How does a small helical protein grip a surface that is partly oily and partly charged? Our target, a nuclear transport factor 2 family protein from Flavobacteriaceae, poses that problem. It presents nonpolar side chains such as P69, I77 and V90 alongside lysines, polar groups and exposed backbone, and each offers a different way to hold on.

Here is the target: MKKITSMLVAILCLSVISCKSQNTKNDPAMEKEIKDVVIAFAKAGEERNIAAYDELFHEDFRVIANRYPTPDKTSIIPAAGYIALITKGVIGGNKLEVKFNDIAIAEHSATVRAHFKDENGGGQLVTILLVKNQEDKWQMIADMATQIKK

And here is our starting minibinder, 63 residues in two helices with an N-terminal loop: MNFNIEDEEVLEMLAELMDMMEELANLDEDDEEERERLEEEIDEMMDEIARLMEEREREARQQ

The predicted pose of the binder on its target:
């Protein structure tokens, strides 16, 4: 019966996945490279230094803001739109301190969870996806940001 | 990115702006006339939002 064969294959696949699920520590040099990209991203926004984004963004970079600006929206902002918002002064120009909460590295991809703290203790909780490009440089490909208030 | 905007009118204008950006991203690249028109509308909307935000900041300081 095809169903029995499919069930056995699924069980074997789950066993392999489970055995590979543990990884306890990042390479410190690679972790530093990733942190430096995220810090530079925050600094570029504070300074409205849009030229800095050329090195930091993957060509398909986007910002994702769920339930923003209204509760019924998921907003997806491509790199050009994000840069324009900074240029016009709609966003950016505020000092944000970066506190890293978690960094997970998987070969040529990484996930960063951080708090971009504003001067009032609020700011944004961010999940940032990074990829290592063909020139061996880490670039941001997604930034999912959630506003928090204090 | 600083999303610290609480003004309801500004937030609704931002929502409209996000719709226009999504529409622009979905246009075929050979729709050049429509692309240019929409880019101009987006630029004008951003200017309006910036002006409204400045006005709201001034009003808040007068309290």
């Amino acid at each position: 019966m095809k169903k029995i064969t499919s069930m056995l294959v699924a069980i074997l696949c789950l066993s392999v996945i489970s055995c590979k699920s543990q990884n306890t520590k990042n390479d410190p040099a690679m972790e530093k490279e990733i942190k430096d990209v995220v810090i530079a991203f925050a600094k570029a926004g504070e300074e409205r230094n849009i030229a800095a984004y050329d090195e930091l963004f993957h060509e398909d970079f986007r910002v994702i803001a769920n339930r923003y600006p209204t509760p019924d929206k998921t907003s997806i902002i491509p790199a050009a739109g994000y840069i324009a918002l900074i240029t016009k002064g709609v966003i950016g120009g505020n000092k944000l301190e970066v506190k890293f909460n978690d960094i997970a590295i998987a070969e040529h991809s990484a996930t960063v969870r951080a708090h971009f703290k504003d001067e009032n203790g609020g700011g944004q909780l961010v999940t940032i996806l990074l990829v290592k490009n063909q020139e061996d440089k880490w670039q941001m490909i997604a930034d999912m940001a959630t506003q928090i208030k204090k | 990115m600083n999303f610290n905007i609480e003004d309801e009118e500004v937030l609704e204008m931002l929502a409209e702006l996000m719709d226009m950006m999504e529409e622009l991203a979905n246009l075929d690249e050979d729709d050049e006339e429509e692309r240019e028109r929409l880019e101009e509308e987006i630029d004008e909307m951003m200017d309006e939002i910036a002006r409204l935000m400045e006005e709201r900041e001034r009003e808040a300081r007068q309290q």

Every structure and binding effect I describe is computed, not measured. Each step modifies the parent sequence, meaning the best design up to that point.

## Step 1: positions 2 and 11

Introducing N2->E + L11->F into the binder lowers its predicted affinity. In the loop, N2 rests against the target's N94, while glutamate finds no lasting partner. On helix 1, phenylalanine keeps the target's P69 but loses Y68. Either replacement could be responsible, and we keep neither.

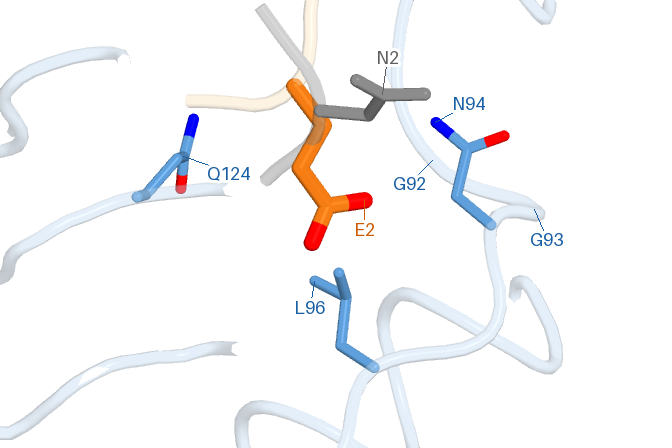
N2->E near the target's G92, N94 and Q124, with the old side chain gray, the new one orange and target residues blue. The close-ups each come from a single predicted structure, whose polar contacts are dashed; only those that persist from model to model count as bonds in the text.

## Step 2: position 1

Next is M1->P, and the predicted verdict is neutral. Proline trades the target's V63 for F41, retaining Y82 and the backbone hydrogen bond to Q124. One nonpolar group seems to stand in for another, and the parent sequence stays.

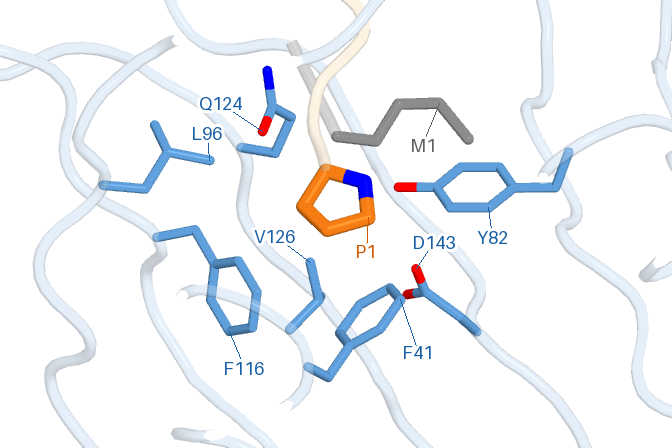
M1->P among the target's F41, Y82 and Q124.

## Step 3: position 3

We change the binder by F3->L, with no net effect on modelled binding. The phenylalanine lies against the target's A65, Y68, A145 and Q147, whereas leucine only grazes Y68 and Q147. The contacts don't explain why this costs so little. We keep F3.

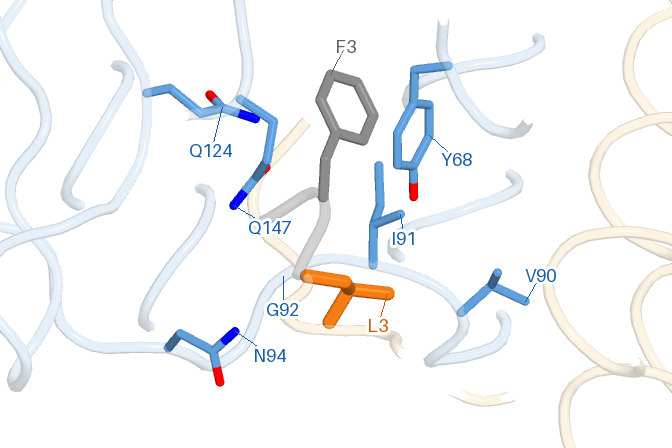
F3->L beside the target's Y68 and Q147.

## Step 4: positions 4 and 11

With N4->Q + L11->Q, the predicted hold is neither tighter nor looser. The longer amide at position 4 reaches the target's D118 for a hydrogen bond, while Q11 gives up leucine's snug fit against Y68 and P69. Gain and loss may cancel, and the parent sequence stands.

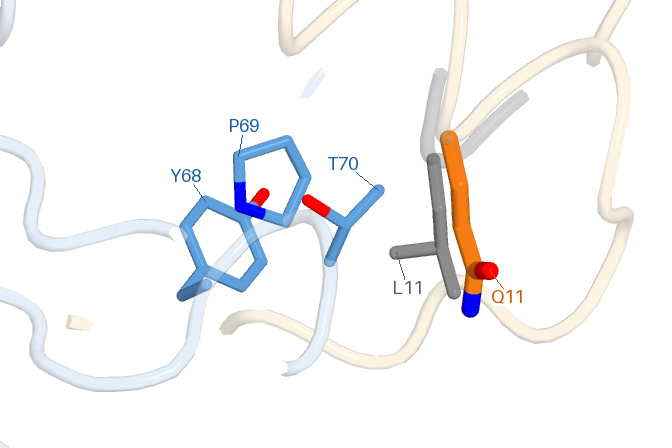
L11->Q near the target's Y68, P69 and T70.

## Step 5: positions 15 and 21

If I had to sum up the prediction for A15->G + M21->R in a word, it'd be neutral. On helix 1, glycine lacks the methyl group that meets the target's P69 and K73, and arginine keeps G81 but loses L85. These contacts appear to bear little load. Neither replacement is kept.

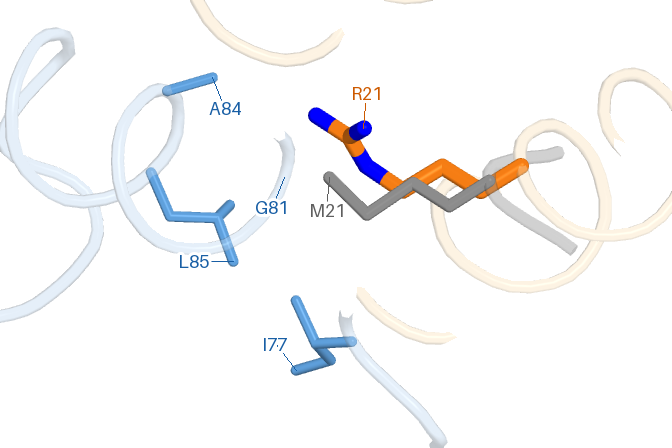
M21->R facing the target's G81, A84 and L85.

## Step 6: positions 6 and 47

Introducing E6->D + D47->M lowers the predicted affinity. The loop's E6 pairs with the target's K149, and D47 on helix 2 with K88. The shorter aspartate and the uncharged methionine both lose their partners. Broken salt bridges are the likely cause, though we can't apportion the loss. We discard the pair.

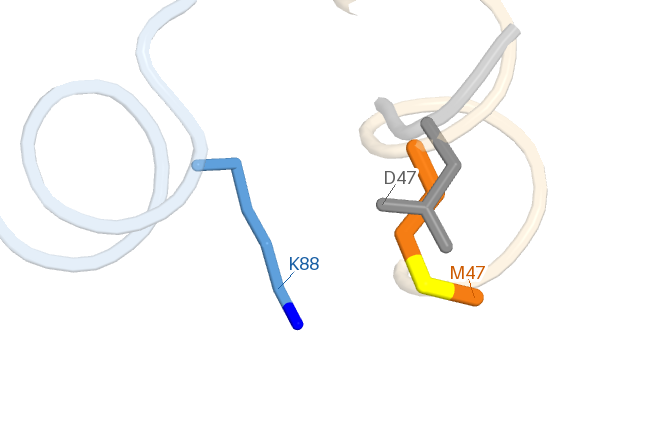
D47->M beside the target's K88.

## Step 7: position 19

For D19->N, the computed verdict is neutral. On helix 1, the salt bridge to the target's K73 becomes a hydrogen bond, suggesting that this lysine doesn't need a charged partner. The parent sequence is unchanged.

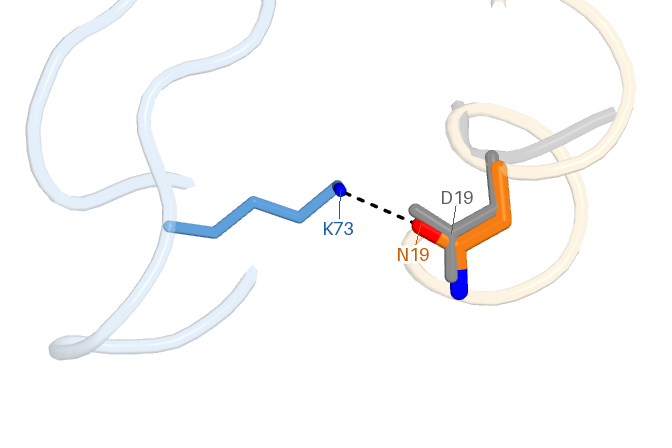
D19->N beside the target's K73.

## Step 8: positions 18 and 21

Now we make M18->H + M21->L, and what follows is a large predicted impairment. The methionines cover the target's P69, S75, I77, G81 and L85, but the variant can't be placed reliably on the target. I suspect a polar ring suits this largely nonpolar patch poorly, although leucine may share the blame. We drop both.

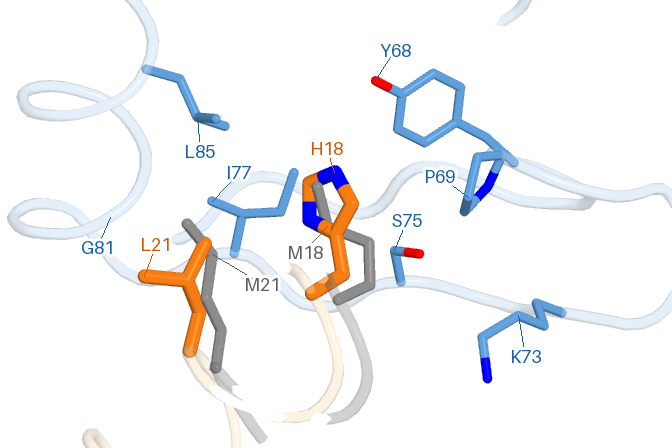
M18->H + M21->L with the target's P69, S75, I77 and L85.

## Step 9: positions 3 and 14

The change is F3->Y + L14->D, and the predicted hold is looser. Tyrosine keeps the target's Y68 and Q147 and adds Q124, but loses A65 and A145. D14 hydrogen-bonds to Y68, yet sets a charge against P69 where leucine sat. Shielding that charge from water may be costly, though the tyrosine could also hurt. Neither is carried forward.

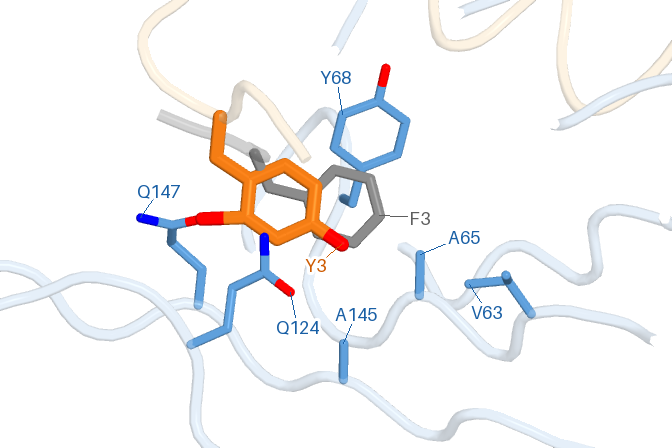
F3->Y among the target's Y68, Q124 and Q147.

## Step 10: positions 19 and 43

In a word, D19->G + D43->L is predicted to be neutral. Glycine lets go of the target's K73, and on helix 2 leucine leans against K88 in place of a salt bridge. Both ion pairs look dispensable, perhaps in part because D47 remains available to K88. We stay with the parent sequence.

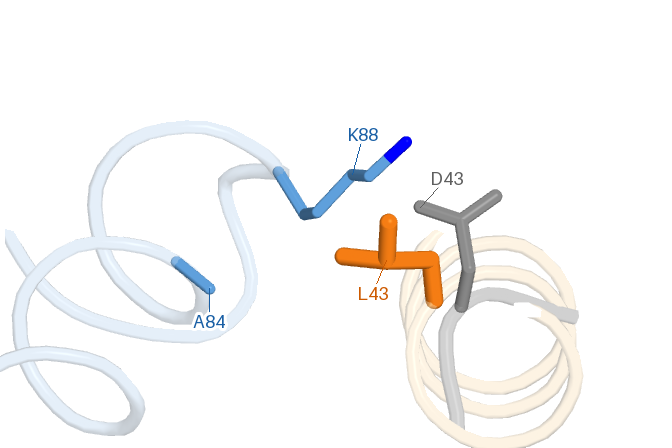
D43->L near the target's A84 and K88.

## Step 11: position 53

Introducing M53->K raises the predicted affinity. Late in helix 2, methionine simply rests on the target's V90, while lysine donates a hydrogen bond to its backbone. Elsewhere, the binder's M1 gains contact with the target's Q124 and A145, and its L14 with Y68, though some other contacts fade. The new bond and this resettling may both help. K53 enters the parent sequence.

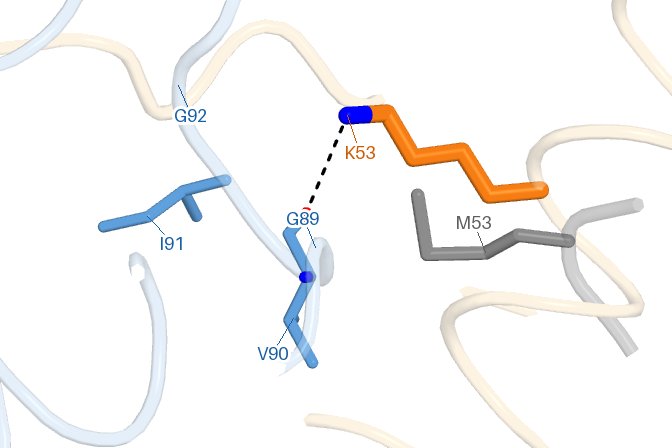
M53->K beside the target's G89, V90 and I91.

## Step 12: positions 1 and 50

We try M1->S + A50->V, and the predicted verdict is a gain. Methionine already bonds to the target's Q124 through its backbone. Serine, with its hydroxyl, bonds to Q124 and D143 through both side chain and backbone, nestling against F41, V63 and Y82. On helix 2, valine sits firmly against the target's G89 and V90, which alanine only brushes. The binder's I5 also gains a backbone bond to the target's Y68. Either replacement could drive the gain, and both go forward.

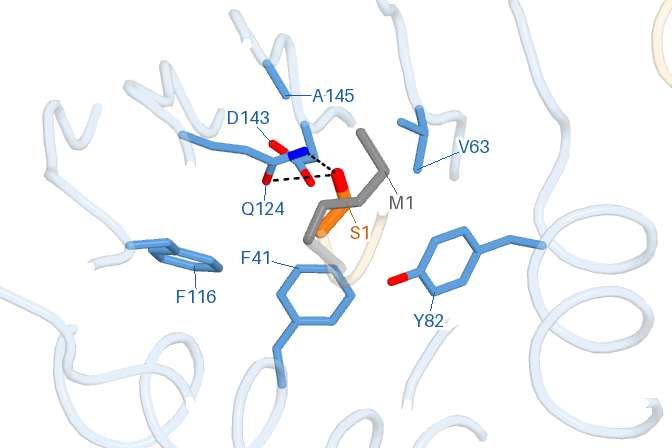
M1->S among the target's F41, Y82, Q124 and D143.

## Step 13: positions 5 and 14

The binder is changed by I5->N + L14->W, and modelled binding is severely impaired. Asparagine loses isoleucine's contact with the target's V90 and the backbone bond to Y68. Tryptophan keeps the target's Y68 and P69 and adds I91. The loop may have lost an anchor, or the bulky ring may crowd it. We keep I5 and L14.

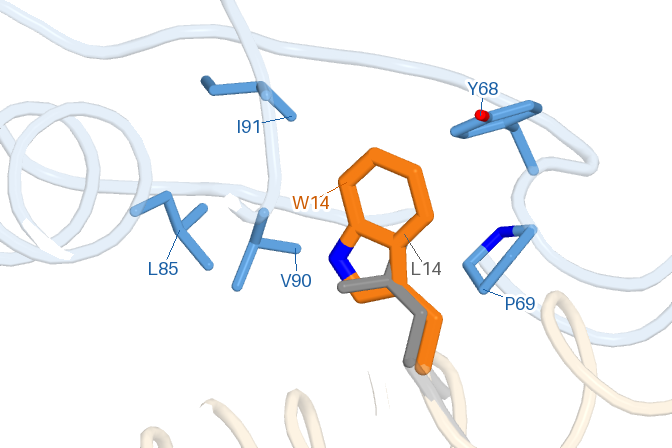
L14->W against the target's Y68, P69 and I91.

## Step 14: position 4

After N4->T, the expected hold is neither tighter nor looser. N4 now bonds to the backbone of the target's G92 and rests on N94, whereas threonine makes only glancing contacts. The binder's N2 picks up contact with the target's I86 and I91, which may compensate. N4 stays.

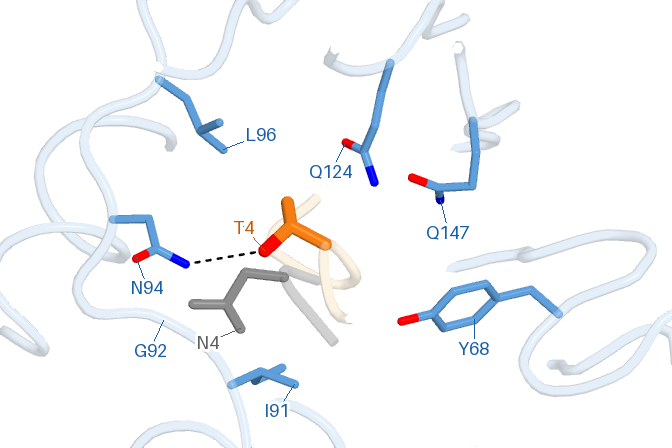
N4->T near the target's G92, N94 and Q124.

## Step 15: positions 2 and 53

My word for the prediction on N2->Q + K53->M is neutral. Glutamine preserves hydrogen bonds to the target's Y82 and N94 and adds one to G93. Methionine gives up lysine's bonds to the target's G89 and V90 backbone but still touches V90. Since lysine outdid methionine earlier, glutamine may be offsetting a loss. The parent sequence stands.

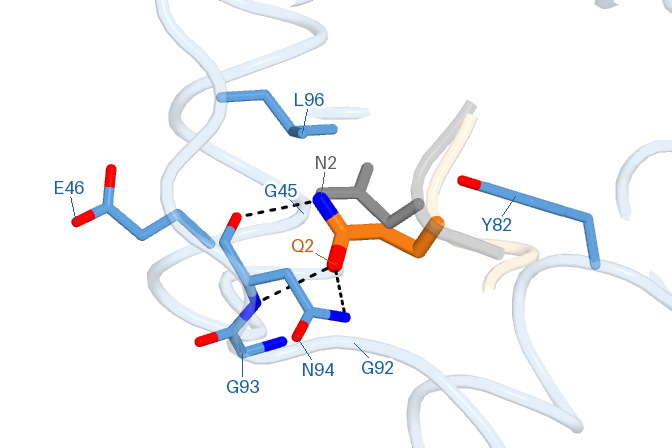
N2->Q among the target's Y82, G93 and N94.

## Step 16: position 53

Introducing K53->Y sharply lowers the predicted affinity. Lysine's bonds to the target's G89 and V90 vanish, and tyrosine finds nothing to replace them. Methionine lacks those bonds too, so the added trouble may be a rigid ring that can't settle against V90. We keep K53.

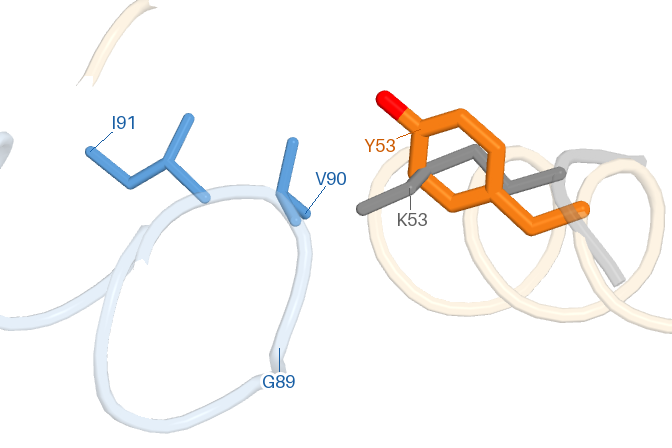
K53->Y near the target's G89, V90 and I91.

## Step 17: position 50

For V50->T, the predicted verdict is neutral. Threonine has nearly valine's shape, keeps contact with the target's G89, and hydrogen-bonds to the backbone of K88 and V90. Polar bonding apparently substitutes for nonpolar contact here. V50 remains.

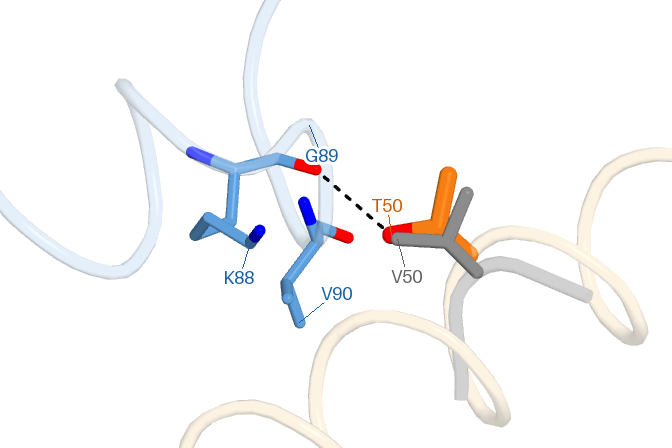
V50->T beside the target's K88, G89 and V90.

## Step 18: positions 18 and 56

We change the binder by M18->L + R56->K, and predicted binding is enhanced. Leucine meets the target's P69 and I77 just as methionine does, and neither residue at position 56 engages the target consistently. Leucine may lose less freedom on binding, but the contacts don't explain the gain or say which replacement earns it. Both are kept.

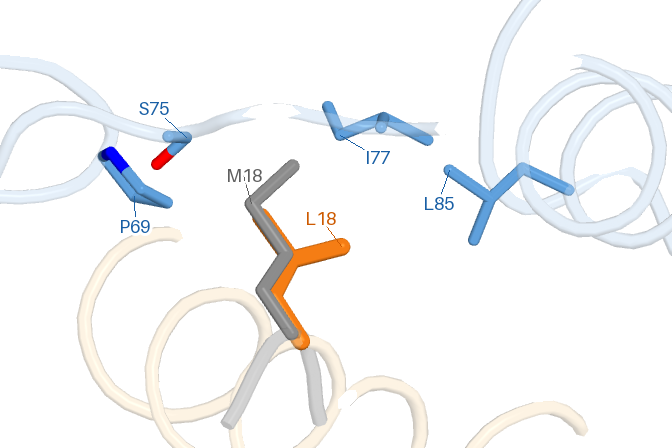
M18->L among the target's P69, I77 and L85.

## What this target wants

The best design overall carries M1->S + M18->L + A50->V + M53->K + R56->K, and is predicted to bind far better than our starting point.

Its sequence is: SNFNIEDEEVLEMLAELLDMMEELANLDEDDEEERERLEEEIDEMMDEIVRLKEEKEREARQQ

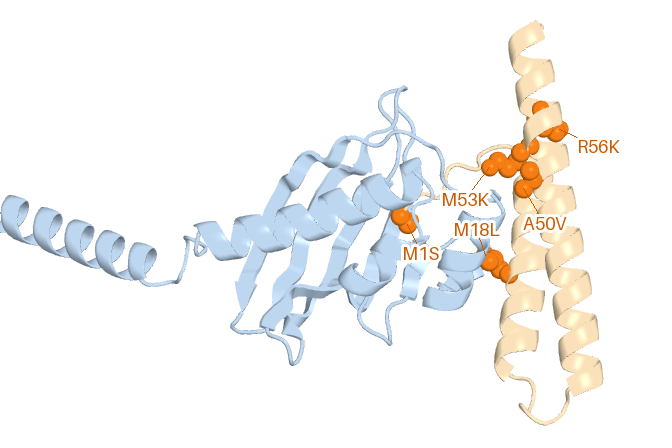
The final complex, with the target pale blue, the binder pale orange and side chains that differ from the start as orange spheres.

In the binder's loop, the predictions favor small polar groups beside hydrophobic anchors. S1 bonds to the target's Q124 and D143, and an amide at position 2 to Y82 and N94. The binder's I5 holds the target's Y68 and V90. Its F3 ends up among the target's V63, Y68, I77, Y82, L85 and I91, although leucine is tolerated in the earlier arrangement.

On helix 1, they favor leucines at positions 14 and 18, covering the target's Y68, P69 and I77. Positions 11, 15, 19 and 21 allow some latitude. On helix 2, they favor valine or threonine at 50 and lysine at 53, facing the target's G89 and V90, with D47 retained opposite K88.

The clearest thing to avoid is tyrosine at 53. The predictions also caution against histidine at 18, aspartate or tryptophan at 14, asparagine at 5, glutamate at 2 and removing the acid at 47, though each of those is tested only alongside another replacement.